The target is the sHSP domain of the mitochondrial 22 kDa heat shock protein from pea (Pisum sativum).

Target sequence: VLSAASRRGWDARETEDALFLRLDMPGLGKEDVKISVEQNTLTIKGEEGAKESEEKEKSGRRFSSRIDLPEKLYKIDVIKAEMKNGVLKVTVPKMKEEERNNVINVKVD

Starting nanobody, numbered sequentially along its chain: EVQLVESGGGLVQPGRSLTLSCAASGFIASIIYMGWYRQAPGKQRELVAAILSYGIEYADSVKGRFTISRDNAKNSIYLQMNSLRPEDTALYYCAALIITGGGPGTYWGQGTQVTVSS

Co-folded model of the target and the binder:
Amino acid sequence: VLSAASRRGWDARETEDALFLRLDMPGLGKEDVKISVEQNTLTIKGEEGAKESEEKEKSGRRFSSRIDLPEKLYKIDVIKAEMKNGVLKVTVPKMKEEERNNVINVKVD
Amino acid sequence: EVQLVESGGGLVQPGRSLTLSCAASGFIASIIYMGWYRQAPGKQRELVAAILSYGIEYADSVKGRFTISRDNAKNSIYLQMNSLRPEDTALYYCAALIITGGGPGTYWGQGTQVTVSS
């Protein structure tokens, strides 16, 4: 890995506008990643093993992170995710106005 | 490996003050945010206050009465609780989004009880 965060396989930073997560998942594509939010917990899972898959592909890499989002501070209905070159980038916008009435699934691009 | 340890809870009379402390220890690469949650019996856990790189957030119910602060050198946060009310009675948890060798994750302390009653 190139930096301390890359050596650990992920990085996170927060600005006034959003929480940005970067997870290294080498060898995984967007079909291998699931992102969801339930009860203010963001769950990110990645599992290598698409091809006929799970009966023999025992040693596939697995990634799992569970992040509790401070209640009412984040706009979970507009979480965005992008998978590119084995790196998952997740953007969690922060709540600026009182628009906390949506729950949506996050799509991985 | 990573532990969050709260202290400072207790029994106090309404209108009085109390200060909670939380220290993070272990092999920590960085802390993205730290904060306080509370849970009263029979209720869902709720955010009380959080300190982030770019700001501080408070629950509406404690704004103006509670103040969160951080000592980065000690990986610690504090919650000054003034004008305490019986409704503030709860188990108070420290929580933090921490980067370790195993990736990002939220870590929780075991909680410290705050009881406000006559």
């Amino acid at each position: 890995v190139l930096s301390a965060a890359s050596r650990r396989g992920w990085d996170a930073r927060e600005t006034e506008d959003a929480l940005f997560l970067r997870l290294d998942m080498p060898g995984l594509g967007k079909e291998d990643v699931k992102i969801s939010v339930e009860q203010n917990t963001l769950t990110i899972k990645g599992e290598e093993g698409a091809k006929e898959s799970e009966e023999k592909e025992k040693s596939g890499r697995r990634f799992s992170s569970r992040i509790d989002l401070p209640e009412k501070l984040y706009k979970i209905d507009v979480i965005k995710a992008e998978m590119k070159n084995g790196v998952l980038k997740v953007t969690v916008p922060k709540m600026k106005e009182e628009e906390r009435n949506n729950v949506i699934n996050v799509k991985v691009d | 490996e990573v532990q969050l340890v709260e202290s400072g809870g207790g029994l106090v009379q309404p209108g009085r003050s109390l200060t909670l402390s939380c220290a993070a220890s272990g092999f920590i690469a960085s802390i993205i945010y730290m904060g306080w949650y509370r849970q009263a019996p029979g209720k869902q856990r709720e955010l009380v206050a959080a300190i982030l790189s770019y700001g501080i957030e408070y629950a509406d119910s404690v704004k103006g009465r509670f103040t969160i602060s951080r000592d980065n050198a000690k990986n610690s946060i504090y919650l000054q609780m003034n004008s305490l009310r019986p409704e503030d009675t709860a188990l108070y948890y420290c929580a933090a989004l921490i980067i370790t060798g195993g990736g990002p994750g939220t870590y929780w302390g075991q909680g410290t009880q705050v009881t406000v009653s006559s």

All structures and binding outcomes here are computational predictions, and none has been measured.

## Mutant 1: position 29

Q: Would you expect changing the binder's Ala29 to Arg to loosen its hold on the target?

A: No, the predicted hold is about the same. This adds a positive charge to CDR1, the first binding loop, but neither version can be placed reliably on the target. The starting design remains the baseline, the best design so far, on which each mutant is built.

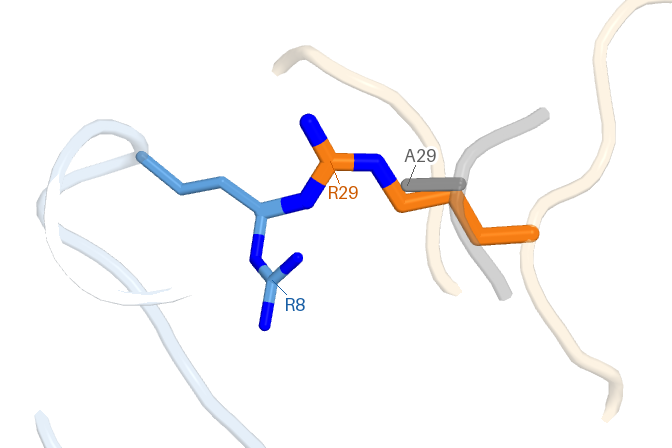
Ala29 to Arg near target Arg8, with the old side chain in gray, the new one in orange and the target in blue. Dashes in these pictures mark polar contacts in a single prediction; only those that persist from model to model count as bonds in the text.

## Mutant 2: position 106

Q: How is binding affected by Thr106 to Val?

A: Negatively, the prediction says. This CDR3 change trades a hydroxyl for a methyl group, but without a dependable pose, no contact explains the loss. Thr106 stays.

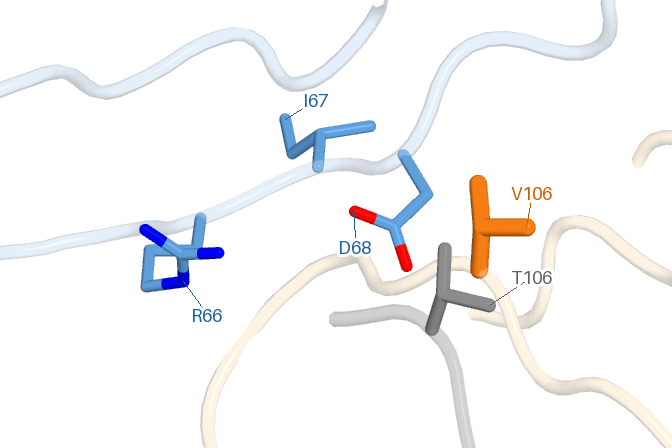
Thr106 to Val beside target Arg66, Ile67 and Asp68.

## Mutant 3: positions 101, 104 and 106

Q: Is combining Gly101 to Gln, Pro104 to Lys and Thr106 to Ser beneficial, detrimental or neutral?

A: Neutral, as modelled. The more polar CDR3 leaves the binder's placement unresolved, and the baseline stands.

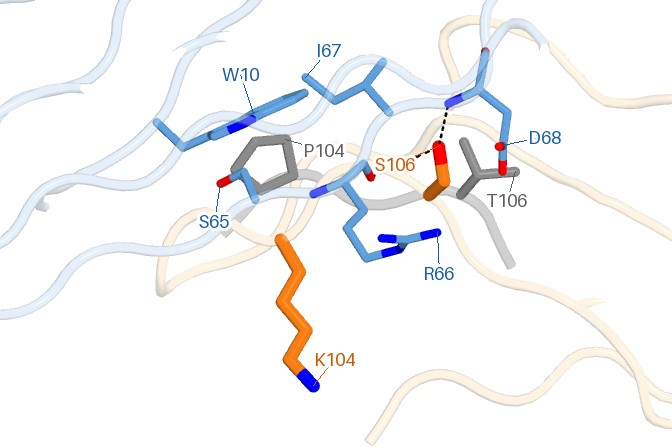
Thr106 to Ser and Pro104 to Lys, with target Trp10 and Ser65 through Asp68.

## Mutant 4: position 56

Q: Would Ile56 to Thr loosen the binder's grip?

A: No, the computed grip is much the same. A smaller, more polar residue at this CDR2 position still yields no clear binding mode, so Ile56 stays.

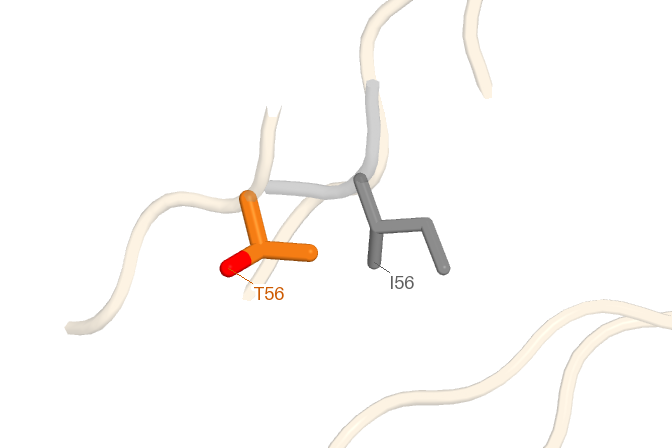
Ile56 to Thr, with no target residue close enough to draw.

## Mutant 5: position 103

Q: How does Gly103 to Leu affect binding?

A: It doesn't, really, in the prediction. CDR3 gains a hydrophobic side chain, but the pose remains uncertain and the change is dropped.

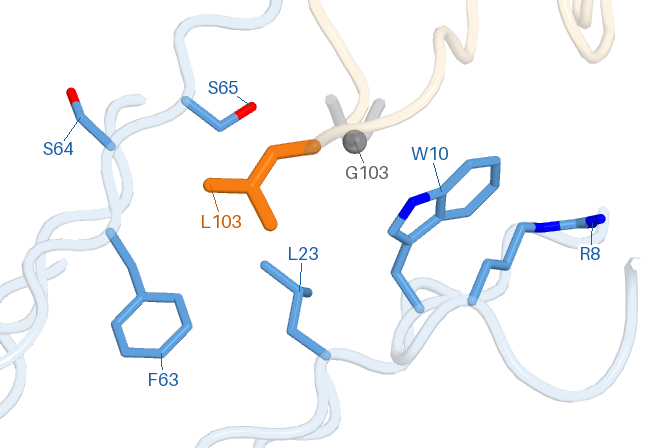
Gly103 to Leu, with target residues including Trp10, Leu23 and Phe63.

## Mutant 6: position 57

Q: Which label fits Glu57 to Tyr: beneficial, detrimental or neutral?

A: Beneficial, with a large predicted gain. The binder now has a credible pose, in which Tyr57 of CDR2 rests against target Lys72, Leu73 and Arg100. Glutamate might seem the natural partner for two positive residues, but lysine and arginine also have long hydrocarbon stems. Together with the leucine, these probably make a good surface for an aromatic ring. This mutant becomes the baseline.

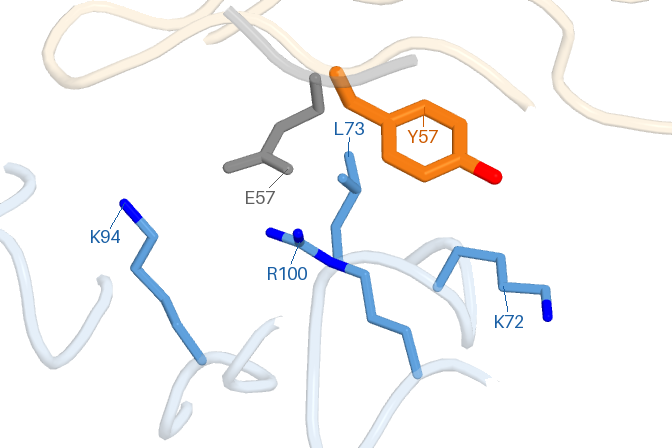
Glu57 to Tyr among target Lys72, Leu73, Lys94 and Arg100.

## Mutant 7: positions 30, 57 and 100

Q: Would you expect Ser30 to Arg, Tyr57 to Gly and Thr100 to Ser to weaken the hold?

A: Yes, the modelled hold weakens. Binder Arg30 and Ser100 gain hydrogen bonds to target Ala12 and Arg8 respectively, but Gly57 only grazes target Lys72 and Leu73. Losing the ring is the likely cause, though the changes are not separated. None is kept.

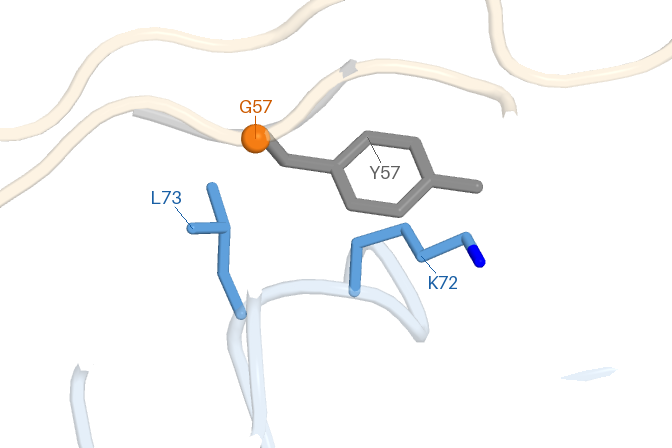
Tyr57 to Gly by target Lys72 and Leu73, with the old binder laid onto the new pose.

## Mutant 8: position 29

Q: How is binding affected by Ala29 to Glu?

A: Hardly at all, by the prediction. Neither residue makes a lasting contact with the target, which fits the earlier indifference to arginine here. The baseline is unchanged.

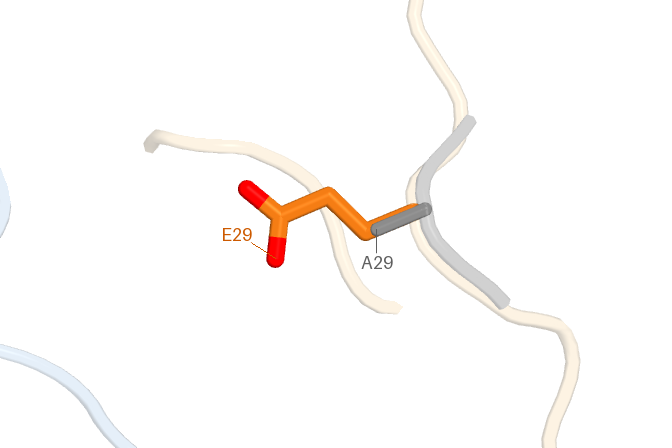
Ala29 to Glu, with the old binder laid onto the new pose and no target residue in drawing range.

## Mutant 9: positions 29, 30 and 53

Q: Are Ala29 to Leu, Ser30 to Lys and Ser53 to Glu together beneficial, detrimental or neutral?

A: Beneficial, as computed. Where Ser30 had no regular partner, the longer, positive Lys30 forms a salt bridge with target Asp11 and a hydrogen bond to the backbone of target Ala12. Binder Leu29 stays unengaged. In CDR2, Glu53 trades serine's hydrogen bond to target Glu14 for packing against it, despite their like charges. Lys30 looks the most helpful, but the credit belongs to the set, and all three enter the baseline.

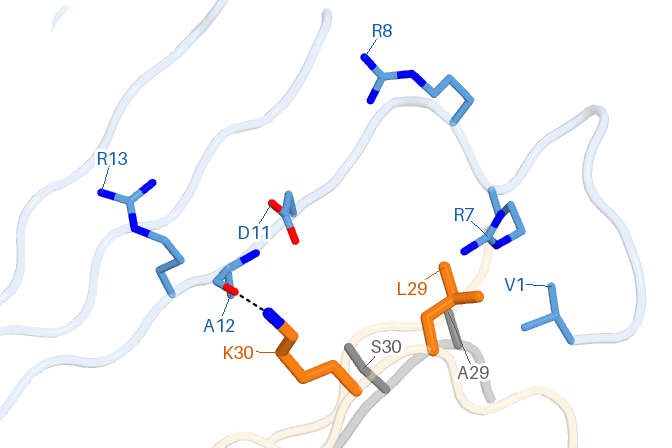
Ser30 to Lys and Ala29 to Leu, with target residues including Arg8, Asp11 and Ala12.

## Mutant 10: position 54

Q: Would you expect Tyr54 to Arg to loosen the hold?

A: No, it is predicted to tighten it. This CDR2 tyrosine lay against target Glu14, Thr15 and Glu16. Arginine keeps those contacts, adds a salt bridge to target Glu16 and makes backbone hydrogen bonds to target Glu14 and Lys94. A long, positive side chain seems well suited to this acidic stretch. Arg54 joins the baseline.

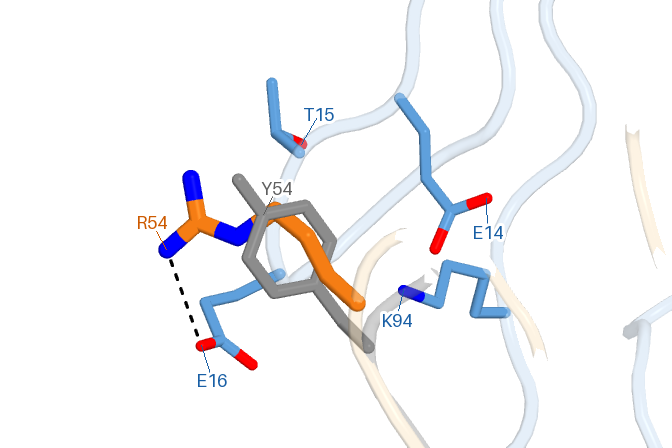
Tyr54 to Arg beside target Glu14, Thr15, Glu16 and Lys94.

## Mutant 11: position 102

Q: How does binding respond to Gly102 to Arg?

A: Negatively, though the predicted loss is slight. Glycine had no consistent contact at this CDR3 position, and arginine merely brushes target Ser64 and Ser65. Meanwhile, binder Leu52 parts from target Tyr74 and binder Arg54 loses its salt bridge, so the added bulk seems to buy little. Gly102 stays.

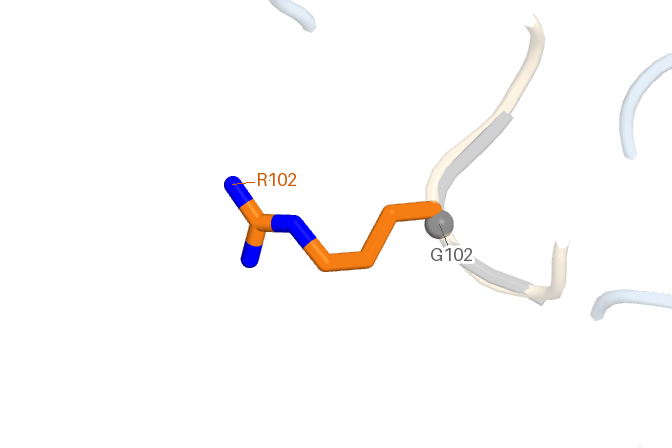
Gly102 to Arg, with no target residue near enough to show.

## Mutant 12: positions 30, 33 and 103

Q: How would you label Lys30 to Met, Tyr33 to Phe and Gly103 to Val together: beneficial, detrimental or neutral?

A: Detrimental, with a large computed loss. CDR1 gives up its hydrogen bonds to the target backbone, from Lys30 to target Ala12 and from Tyr33 to target Asp68, as neither new side chain can donate one. Phe33 also loses touch with target Leu73. Val103 gains packing against target Trp10 and Phe63 through Ser65, which apparently cannot compensate, though any of the three changes could be at fault. The baseline stands.

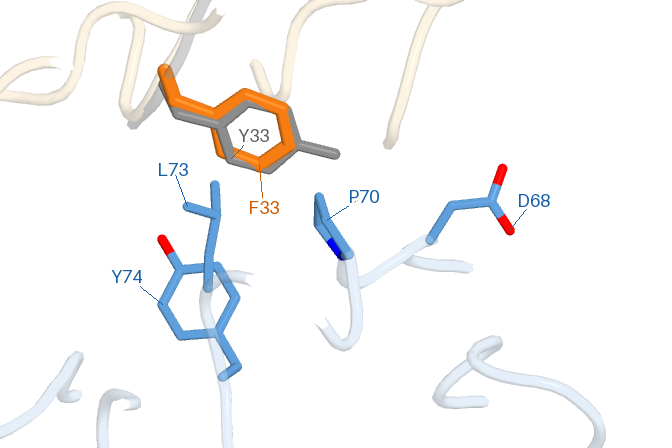
Tyr33 to Phe with target Asp68, Pro70, Leu73 and Tyr74.

## Mutant 13: positions 50, 53 and 103

Q: Would Ala50 to Pro, Glu53 to Arg and Gly103 to Phe loosen the grip?

A: Yes, the predicted grip is far looser. Where glycine only skimmed target Trp10, Phe103 nestles against it and target Leu23, Met25, Phe63 and Ser65. Yet Arg53 scarcely meets target Glu14 despite their opposite charges, and binder Ile32 and Tyr33 both lose packing. Pro50 keeps alanine's contact with target Leu73 and adds target Pro70. Proline may distort CDR2, or bulk at position 103 may displace CDR1. All three are dropped.

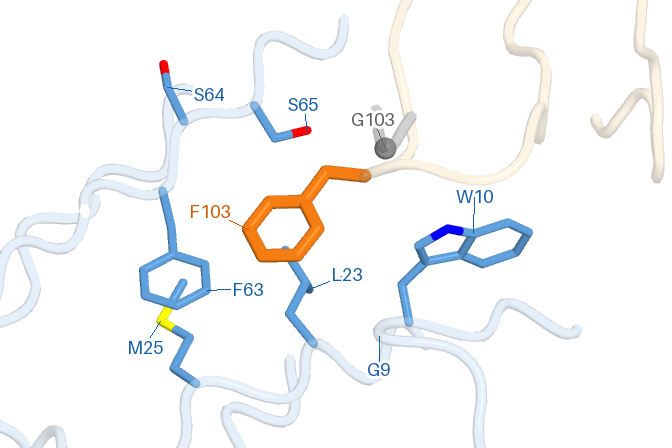
Gly103 to Phe among target residues including Trp10, Leu23, Met25 and Phe63.

## Mutant 14: positions 27, 52 and 53

Q: How is binding affected by Phe27 to Trp, Leu52 to Tyr and Glu53 to Lys?

A: Very negatively, in the model. Leu52 fitted against target Glu14, Leu73 and Tyr74. The larger tyrosine keeps only Leu73 of these, reaching target Lys94 and Arg100 instead. Lys53 makes little contact with target Glu14, and binder Arg54 loses its backbone bond to that residue. Position 27 has no stable contact either way, so a disturbed CDR2 is the likelier explanation. The baseline holds.

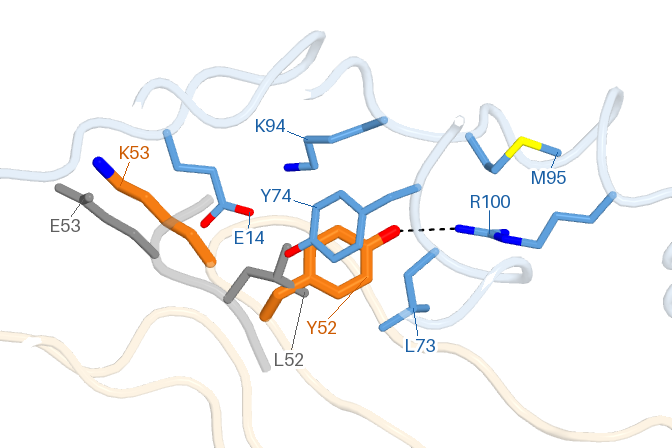
Leu52 to Tyr and Glu53 to Lys, with target residues including Glu14, Leu73, Lys94 and Arg100.

## Mutant 15: position 99

Q: Is Ile99 to Val beneficial, detrimental or neutral?

A: Detrimental, as predicted. This CDR3 isoleucine spans target Trp10, Asp11 and Ala12, while valine, one carbon smaller, reaches only Trp10. Binder Leu52 and Arg54 also lose contacts, suggesting that the extra reach helps seat the wider interface. Ile99 stays.

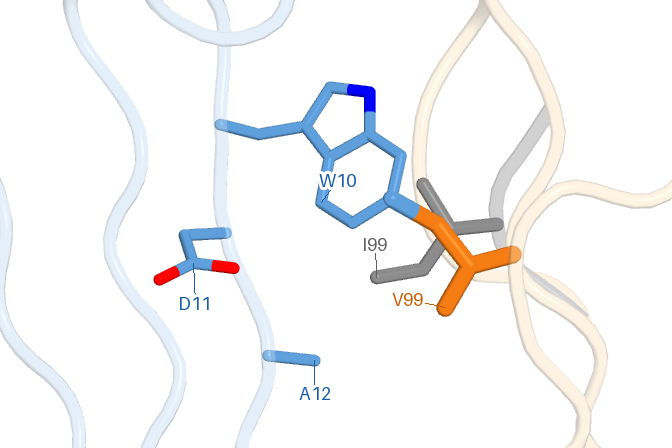
Ile99 to Val against target Trp10, Asp11 and Ala12.

## Mutant 16: positions 30, 101 and 104

Q: Would you expect Lys30 to Tyr, Gly101 to Asp and Pro104 to Ser to loosen the hold?

A: Yes, the computed hold loosens. Tyr30 still touches target Ala12 but lacks lysine's hydrogen bond. Ser104 stays against target Trp10, while giving up proline's packing with target Ile67 and its backbone bond to target Ser65. Asp101, like glycine, finds no lasting partner. The losses at either 30 or 104 could be responsible, and nothing is carried forward.

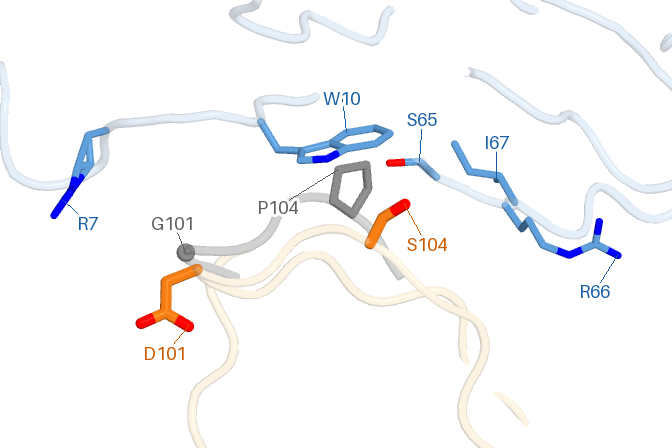
Pro104 to Ser and Gly101 to Asp, with target Arg7, Trp10 and Ser65 through Ile67.

## Mutant 17: position 30

Q: How is binding affected by Lys30 to Arg?

A: It isn't, really, as modelled. Arginine preserves the hydrogen bond and packing with target Ala12. It also forms a salt bridge to target Asp11, which lysine no longer makes in this baseline. Elsewhere, binder Arg54 loses its salt bridge and Ile99 slips off target Ala12, perhaps cancelling any gain. Lys30 stays.

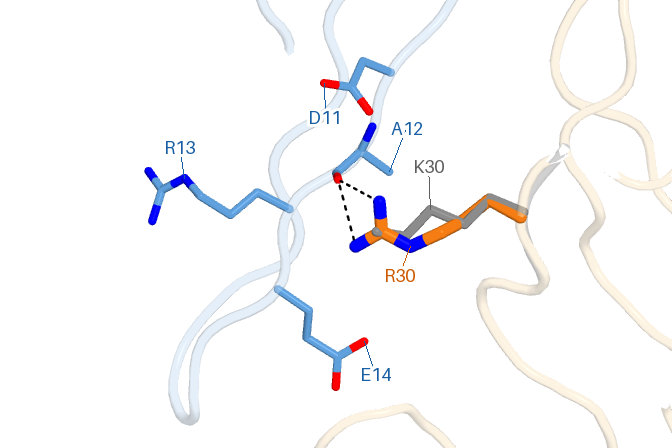
Lys30 to Arg alongside target Asp11 through Glu14.

## Mutant 18: position 33

Q: Which label suits Tyr33 to Ile: beneficial, detrimental or neutral?

A: Detrimental, by the prediction. Isoleucine keeps the contact with target Tyr74, but loses those with target Pro70 and Leu73 and the hydrogen bond to the target's Asp68 backbone. Hydrophobicity alone seems insufficient where tyrosine offers both a broad ring and a hydroxyl. Tyr33 stays.

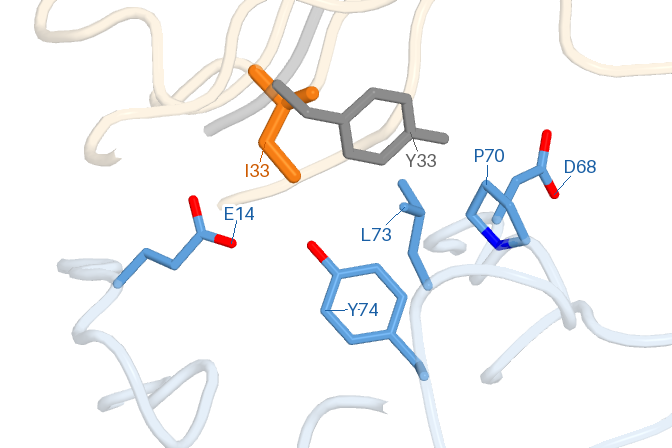
Tyr33 to Ile with target Glu14, Asp68, Pro70, Leu73 and Tyr74.

## Mutant 19: position 54

Q: Would you expect Arg54 to Thr to loosen the grip?

A: Yes, the predicted grip loosens greatly. Threonine still touches target Thr15 and Glu16 and bonds to target Lys94, but loses the salt bridge and the contacts with target Glu14. Binder Ile32 and Tyr33 lose packing too. Mutant 17 shed the same salt bridge at no net cost, so reach probably matters as well as charge: tyrosine and arginine both cover target Glu14, and threonine does not. Arg54 stays.

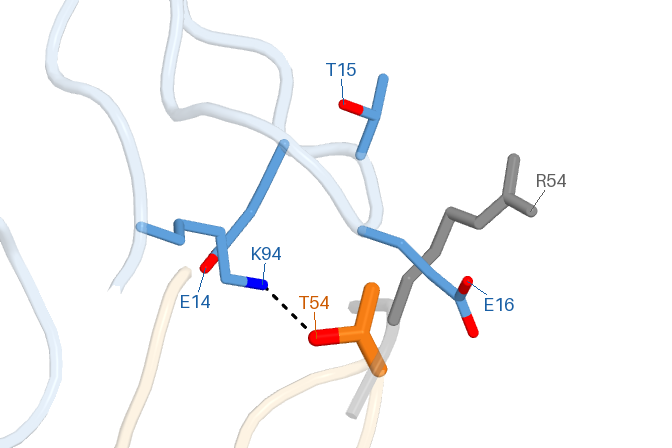
Arg54 to Thr beside target Glu14, Thr15, Glu16 and Lys94.

## What this target wants

The best design is mutant 10, which carries Ala29 to Leu, Ser30 to Lys, Ser53 to Glu, Tyr54 to Arg and Glu57 to Tyr. It is predicted to bind far better than the start, with moderate confidence in its interface.

Final sequence: EVQLVESGGGLVQPGRSLTLSCAASGFILKIIYMGWYRQAPGKQRELVAAILERGIYYADSVKGRFTISRDNAKNSIYLQMNSLRPEDTALYYCAALIITGGGPGTYWGQGTQVTVSS

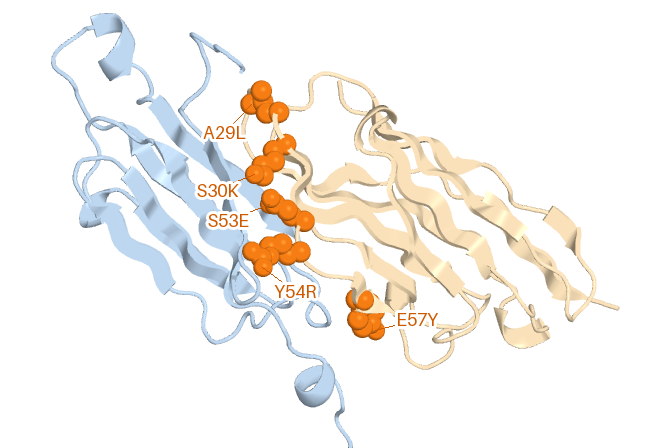
The final complex, with the target in pale blue, the binder in pale orange and the changed side chains as orange spheres.

In CDR2, the predictions favor tyrosine at 57 against target Lys72, Leu73 and Arg100, and a long, positive arginine at 54 along target Glu14 through Glu16. Single changes support both. In CDR1, they favor side chains that can donate hydrogen bonds to the target backbone: lysine or arginine at 30 for target Ala12, and tyrosine at 33 for target Asp68, with its ring against target Pro70, Leu73 and Tyr74.

In CDR3, they favor isoleucine at 99 across target Trp10 through Ala12, and threonine at 106, which bonds to target Asp68 in the final model. Binder Leu52 and Pro104 also look worth keeping for their packing, though that evidence comes from combined changes. Position 29 tolerates either charge.

The predictions argue against shortening binder residues 33, 54 or 99, or stripping CDR1 of its hydrogen bond donors. They also counsel caution about adding bulk at 103 or a positive charge at 53: however attractive the local chemistry looks, neither rescues a mutant that loses established contacts elsewhere.